The nanobody covers a patch of the Methylobacillus protein MxaD where a helical face meets several loops. The surface is largely made of small or aliphatic residues, along with a proline, a glycine-rich turn, a lysine and a glutamate.

The target sequence is: MVSSGINVDKQLSVRESVVLEASASEVWATIGLFGDMAWHPALASTEIVHGEEGQPGAMRVLTLKGGGTIHETLTAWDGQEMTLSYSITESVLPVSDYSATLSIQRDGSRSRVLWVSQFNRKPPSDDQAAIEAITGVFQSGLAQLKAVFR

The starting nanobody is: QVQLQESGGGLVQAGGSLRLSCAASGRSIILYGIGWFRQAPGKEREFVATINGLTGITYYTDSVKGRFTISRDNAKNTVYLQMNSLKPDDTAVYYCAAISFLSGDYDDPDAYDYWGQGTQVTVSS

Folding the sequences together gives this model.
């Protein structure tokens, strides 16, 4: 099937979550800043290069410790619901049409972080390699949060 | 759980060339930095070269720069080490190893999670 409109069918998804021994507001103070992903162990740096922190349309550049960059645009941010959504505009990752949401749900005195993405592969990579690359990014970040907020 | 198998080692005279292969299976090499390390008798394992399977970014130890070239063929899931202008000091067992593509620790053998069995390179004078 060939799409004739602006809509892009996204065939792949990654969903990861972790329960943290910390309140949702404490965790949001760490992960809710679009311009600061120092909590993620795979990143050497994060920089907002256009727009303002927390404002949809803001753009960030992430530099990976393993090499290369990821360019992302903030598409939604809601401090009351503790959720942010973003898309990739340019990246070394083997994905295209990528969007994702990072959110926190209260769980009593604990909190649940949920990280969900939808995307397609970027040739020459196959679907499995694309899924595993995003899974690795999500799992490494969430594992670090678990270690910090235990 | 990527499995790595080296091949291409052998005996060569000084000034000669060899091409080593590191064939990966189980997982795609784009998920890894693939490094070559070598160990001569009585010496510690030392970093030779690495390539990030996703980005193609390469690094070399100083003693091999200009003589060795690391490359990848993602379709064959294989990394190559082309070794030119070989010297007797290059004699060693050569290992390929894999580290997460996310890691910056490309020259630290302790950071690599997966290792091949090694292939012997002997350079005669």
């Amino acid at each position: 099937m060939v799409s004739s409109g602006i809509n892009v069918d996204k065939q792949l998804s990654v969903r990861e979550s972790v329960v943290l021994e910390a309140s949702a507001s404490e965790v949001w103070a760490t992960i809710g800043l679009f311009g600061d992903m120092a909590w993620h162990p795979a990143l050497a740096s994060t920089e907002i290069v256009h727009g303002e922190e927390g404002q949809p349309g803001a753009m960030r550049v992430l530099t990976l410790k393993g090499g290369g960059t990821i360019h992302e645009t903030l598409t939604a941010w809601d401090g009351q619901e503790m959720t942010l959504s973003y898309s990739i505009t340019e990246s070394v990752l083997p994905v295209s049409d990528y969007s994702a949401t990072l959110s926190i749900q209260r769980d009593g005195s604990r909190s649940r972080v949920l990280w969900v993405s939808q995307f397609n592969r970027k040739p020459p990579s196959d679907d499995q390699a694309a899924i595993e690359a995003i899974t690795g990014v999500f799992q490494s970040g969430l594992a670090q949060l678990k270690a910090v907020f235990r | 759980q990527v499995q790595l198998q080296e091949s291409g080692g052998g005996l060569v005279q000084a000034g000669g060339s060899l091409r080593l292969s590191c064939a990966a299976s189980g997982r795609s090499i784009i998920l890894y930095g693939i490094g070559w390390f070598r160990q001569a008798p009585g010496k510690e394992r030392e970093f030779v070269a690495t390539i990030n399977g996703l980005t193609g970014i390469t690094y070399y130890t100083d003693s091999v720069k200009g003589r060795f070239t690391i490359s990848r063929d993602n379709a064959k899931n294989t990394v190559y080490l082309q070794m030119n202008s070989l010297k007797p000091d290059d004699t060693a067992v050569y290992y390929c190893a894999a580290i997460s593509f996310l890691s910056g620790d490309y020259d630290d053998p302790d950071a690599y999670d997966y290792w091949g069995q090694g292939t012997q390179v002997t350079v005669s004078s």

Numbering runs sequentially along each chain and follows no antibody scheme. All structures and changes in binding described here are computational predictions, not experimental observations.

In the starting model, CDR1 lies against the helical face: its R27 forms a salt bridge with target E132, I30 rests on target P94 and A129, and L31 on target E132 and A133. In CDR2, N52 hydrogen-bonds to the backbone of target G66, L54 covers target V92, L93 and P94, T55 touches target V92, and I57 meets target G67. In CDR3, F101 spans target L93 and A133, while L102 contacts target A42 and V137 and makes a main-chain hydrogen bond with target G66. Each mutant is built on and compared with the template, meaning the best design so far.

D113Y, in CDR3, is predicted to bind more weakly than the starting nanobody. Neither the aspartate nor the tyrosine makes a lasting contact with MxaD, so the interface offers no explanation.

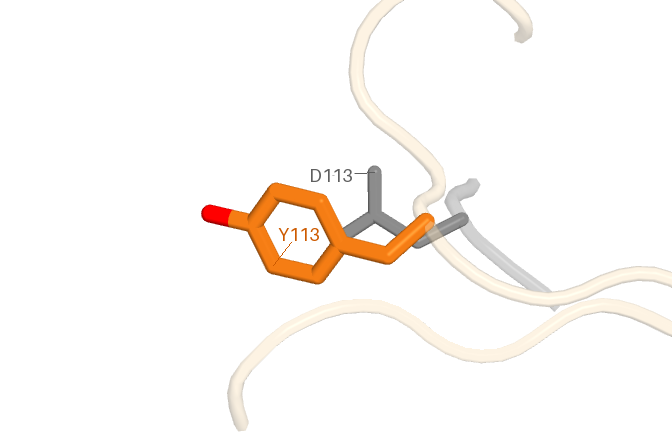
D113Y has no target residue near enough to draw; in the close-ups the old side chain is gray, the new one orange and target residues blue. These views use one predicted model apiece and draw its polar contacts as dashes; the text follows the consensus of the predictions, so the two can differ.

The double mutation R27N/G104E is predicted to be strongly deleterious, and the complex cannot be modelled with confidence. Asparagine cannot replace the charge that R27 offers to target E132, while glutamate adds bulk and charge where CDR3 only grazes target K65 and G66. Either change could be responsible.

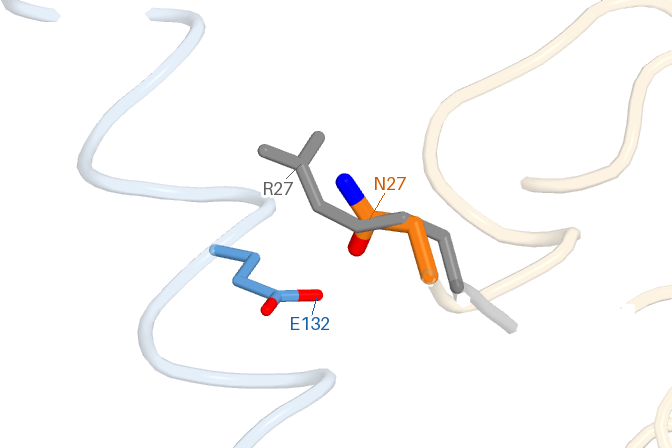
The R27N mutation is shown beside target E132.

With L54Y, in CDR2, the nanobody is predicted to bind much more weakly. The leucine lies across target V92, L93 and P94, whereas the mutant has no reliable placement. A long aromatic side chain with a polar tip may fit poorly against this nonpolar loop.

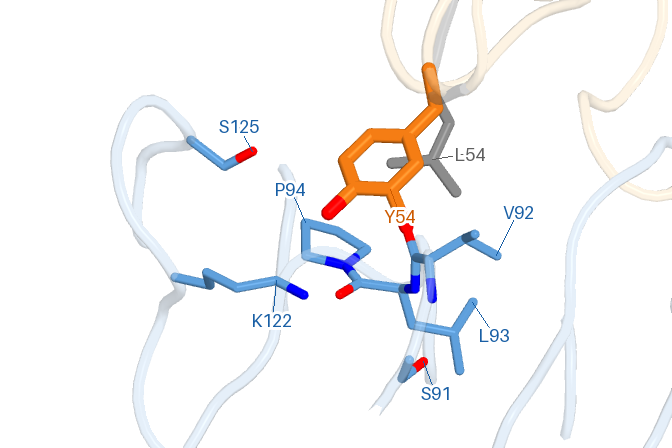
L54Y is shown with target S91, V92, L93, P94, K122 and S125.

R27K/G33S, both in CDR1, is predicted to bind more tightly and becomes the template. Lysine preserves the arginine's packing and salt bridge with target E132, and position 33 has no persistent target contact as either glycine or serine. Nearby, binder I30 picks up target S125, which suggests a small adjustment of the loop. The gain cannot be assigned to either mutation alone.

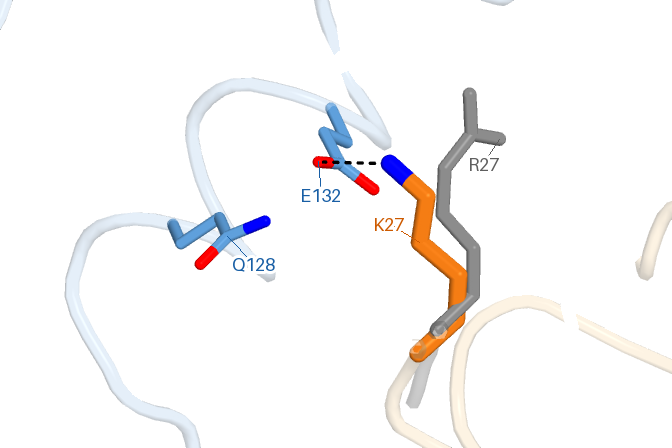
R27K is shown with target Q128 and E132.

On this template, L54F is predicted to be strongly deleterious. The ring keeps target L93 and P94 but trades V92 for A133. Binder F101 moves off target L93 and gains V137, binder I30 leaves target S125, and binder L102 loses its hydrogen bond to target G66. The larger side chain seems to intrude on the space used by F101. Since phenylalanine and tyrosine both fare badly, the ring is a likelier problem than the hydroxyl.

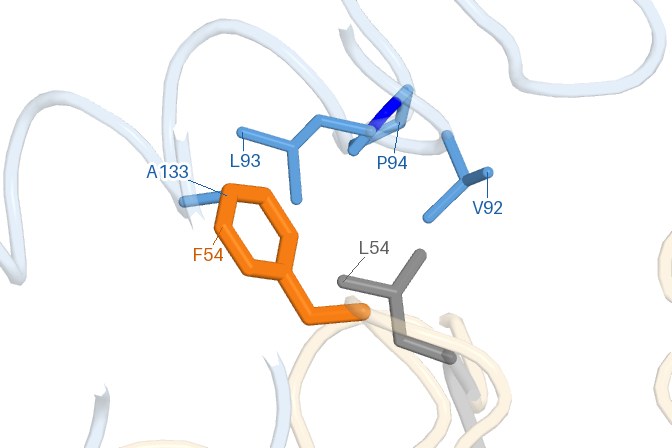
L54F is shown with target V92, L93, P94 and A133.

The CDR2 mutant N52A/L54E is predicted to bind much more weakly, and no dependable binding mode emerges. Alanine lacks the amide that bonds to the backbone of target G66, and glutamate would bring a charge against target V92, L93 and P94. Both are plausible costs, but this mutant does not separate them.

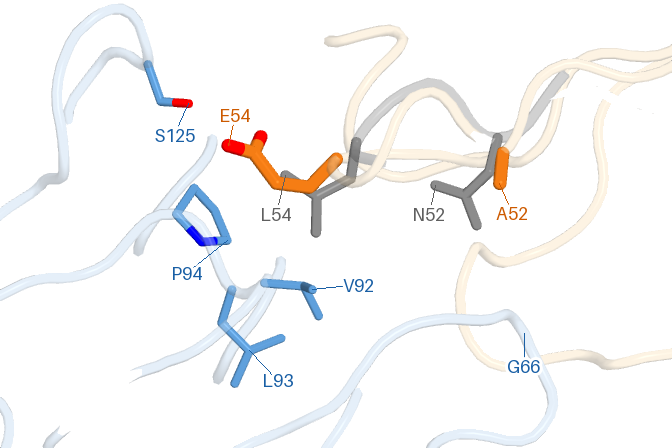
N52A and L54E are shown with target G66, V92, L93, P94 and S125.

G104A is predicted to be deleterious. The glycine only brushes target K65 and G66, and the alanine makes fuller contact with K65. However, the main-chain bond from binder L102 to target G66 disappears, as do the contacts of binder I30 with target S125 and binder L54 with target P94. Even a methyl group may be enough to shift CDR3 against the turn, which would also fit the earlier mutant carrying glutamate here.

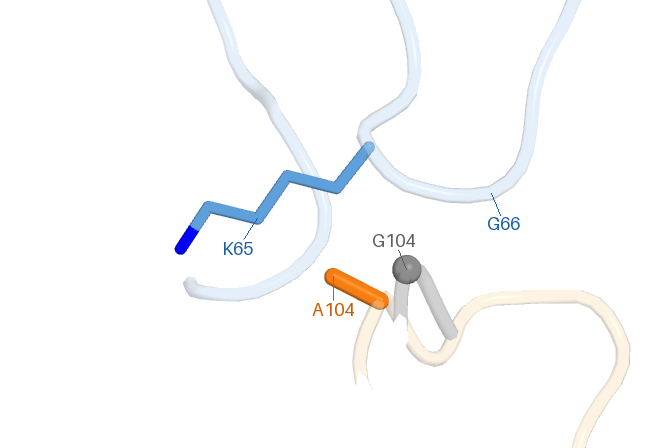
G104A is shown next to target K65 and G66.

In CDR1, L31F gives a mutant predicted to bind much more weakly. The template's leucine sits on target A129, E132 and A133, but with phenylalanine the docking becomes uncertain. Alanines let a partner come very close to a helix, probably leaving little room for a rigid ring.

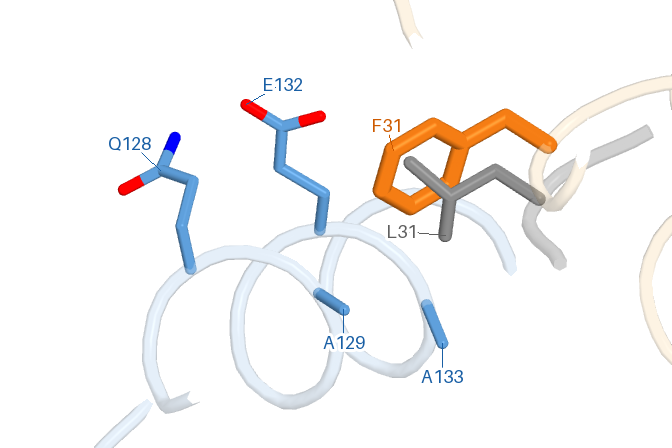
L31F is shown against target Q128, A129, E132 and A133.

F101A, in CDR3, is predicted to be strongly deleterious. The phenylalanine bridges target L93 and A133, whereas alanine reaches neither and only skims target G66. Binder L54 also loses target V92, binder I30 loses target S125, and the hydrogen bond from binder L102 goes. The ring appears both to bury nonpolar surface and to hold its neighbours in register.

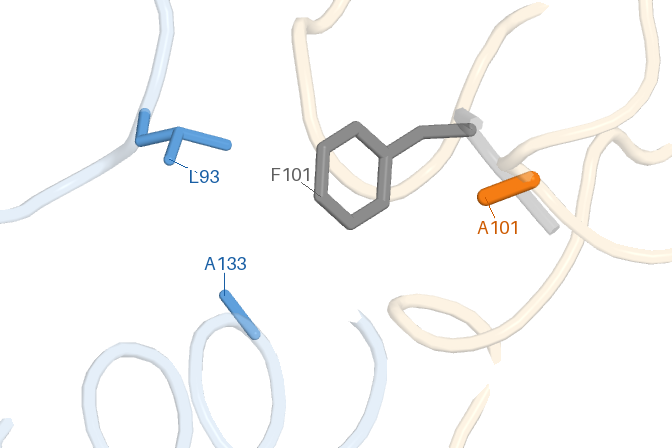
F101A is shown with target L93 and A133.

T55V, in CDR2, is predicted to be beneficial and joins R27K/G33S in the template. Valine keeps the threonine's contact with target V92 and adds target G67, although binder I30 lets go of target S125. Exchanging a hydroxyl for a methyl preserves the branched shape, and plausibly suits this nonpolar spot better.

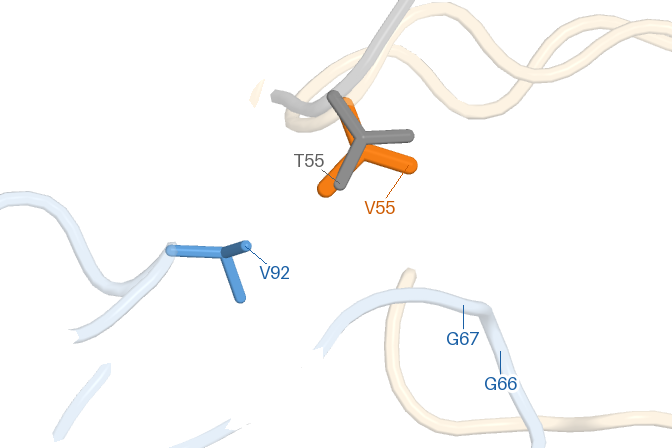
T55V is shown with target G66, G67 and V92.

The I30Y mutant is predicted to bind much more weakly than this template. Both side chains touch target P94, but tyrosine gives up A129 on the target helix for S125 in the preceding loop. Reaching S125 is evidently no guarantee of improvement, and the compact isoleucine probably fills the space between proline and helix better.

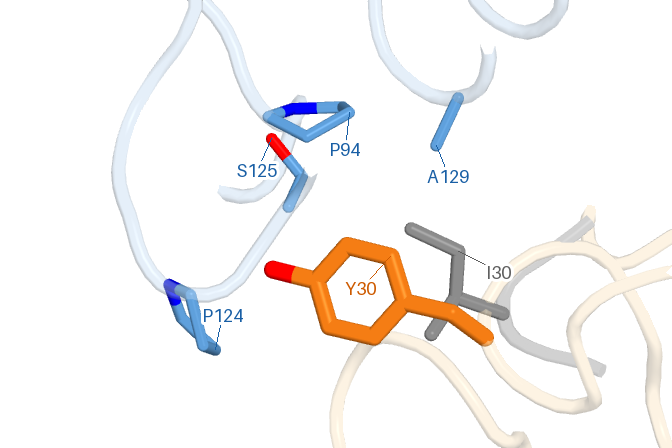
I30Y is shown with target P94, P124, S125 and A129.

L54I is predicted to be deleterious. Isoleucine touches target V92 and P94, just as leucine does in this template, but binder I57 loses target G67. The two side chains are isomers, so the cost may come from branching closer to the backbone, which could alter how CDR2 lies.

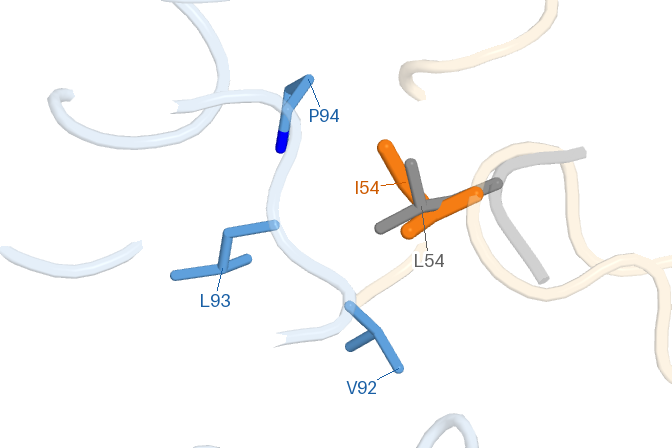
L54I is shown with target V92, L93 and P94.

At the adjacent position, G53A is predicted to be beneficial and is carried into the template. Neither residue is in steady contact with MxaD, and the only contact change is that binder L54 leaves target V92, so the contacts do not account for the gain. Alanine may restrict CDR2 to a useful conformation, but that is conjecture.

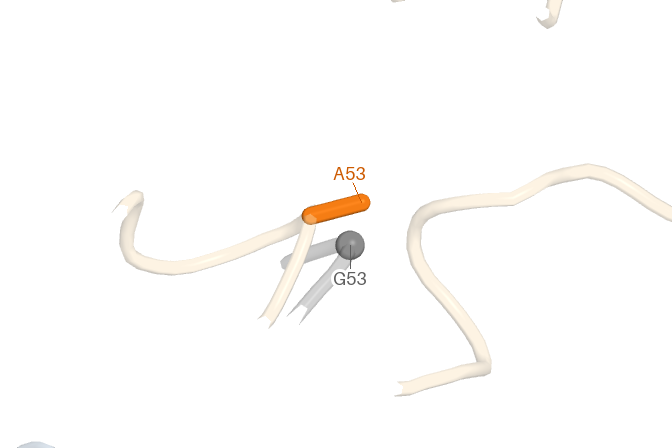
G53A is shown with no target residue close enough to be drawn.

With A53 in place, L54I is again predicted to bind more weakly. The leucine now contacts only target P94, while isoleucine touches both L93 and P94. The added contact does not help, and the same result in two backgrounds suggests a preference for leucine's shape.

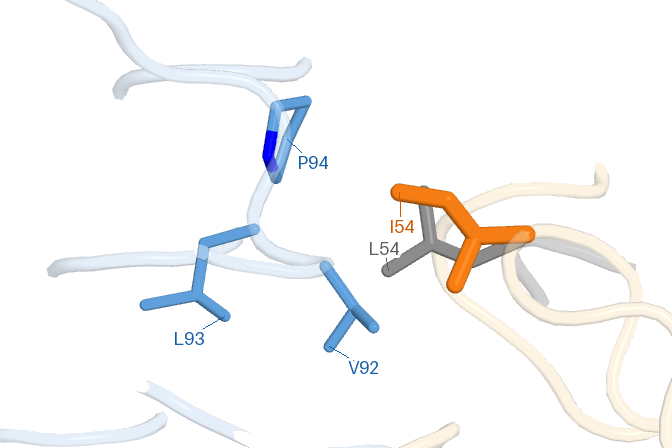
L54I is shown in the A53 background with target V92, L93 and P94.

S103I, in CDR3, is predicted to be strongly deleterious. The serine makes only glancing contact with target K65 and G66, and the mutant cannot be placed with any certainty. A bulky, branched side chain may crowd the turn right beside the hydrogen bond made by binder L102.

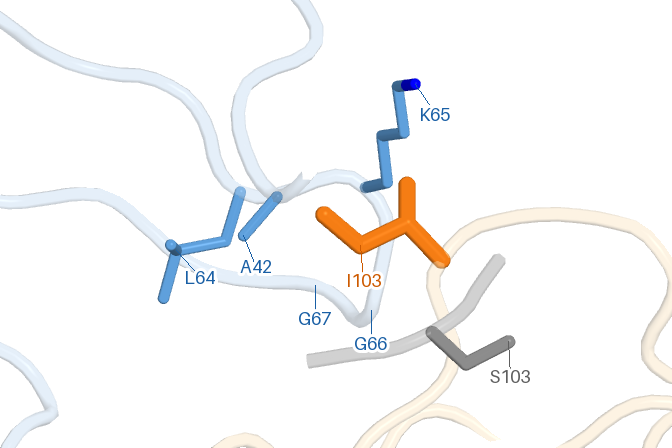
The S103I mutant is laid onto the template's pose, with target A42, L64, K65, G66 and G67.

F101L is predicted to bind much more weakly. The ring's contacts with target L93 and A133 give way to a complex too uncertain to interpret. Taken with F101A, this suggests that hydrophobicity alone is insufficient, and that the site needs the reach or flat face of phenylalanine.

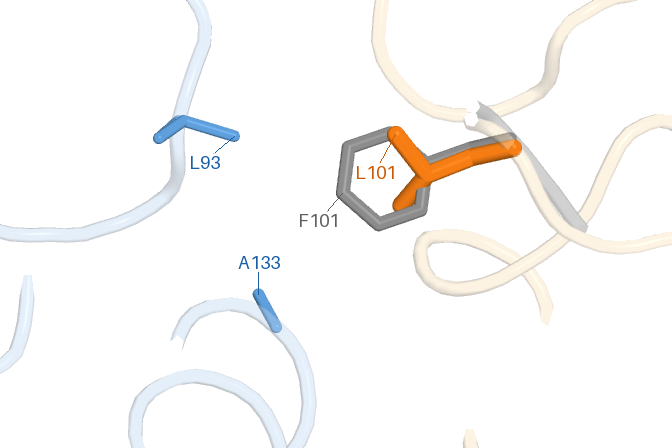
F101L is shown with target L93 and A133.

The best design overall is R27K/G33S/G53A/T55V, which is predicted to bind much more tightly than the starting nanobody and has a confidently modelled interface.

Its sequence is: QVQLQESGGGLVQAGGSLRLSCAASGKSIILYSIGWFRQAPGKEREFVATINALVGITYYTDSVKGRFTISRDNAKNTVYLQMNSLKPDDTAVYYCAAISFLSGDYDDPDAYDYWGQGTQVTVSS

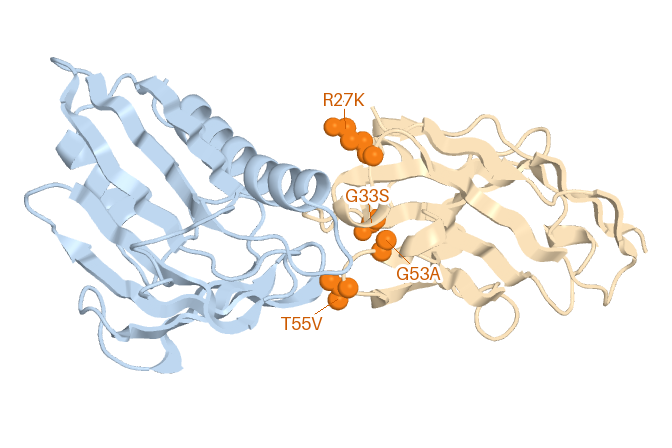
The whole final complex is shown with the target pale blue, the binder pale orange and the side chains that differ from the start as orange spheres.

The predictions favor a binder that meets this surface with closely fitted nonpolar side chains. Phenylalanine at 101 spans target L93 and A133, aliphatic I30 and L31 lie on target P94 and the helix, and leucine at 54 and valine at 55 cover target P94 and V92. Binder I57 and L102 extend this packing, though neither is varied here. The polar links in the favored models are a positive charge at binder 27 facing target E132, and hydrogen bonds from binder N52 and the L102 main chain to the backbone of target G66. Away from direct contact, alanine is preferred to glycine at binder 53, and aspartate to tyrosine at 113.

On the binder, the predictions argue against aromatic rings at 30, 31 and 54, isoleucine at 54, smaller side chains at 101, and added bulk at 103 and 104. Removing the charge at 27, removing the amide at 52 or placing an acid at 54 also looks unfavorable, though that evidence comes only from double mutants.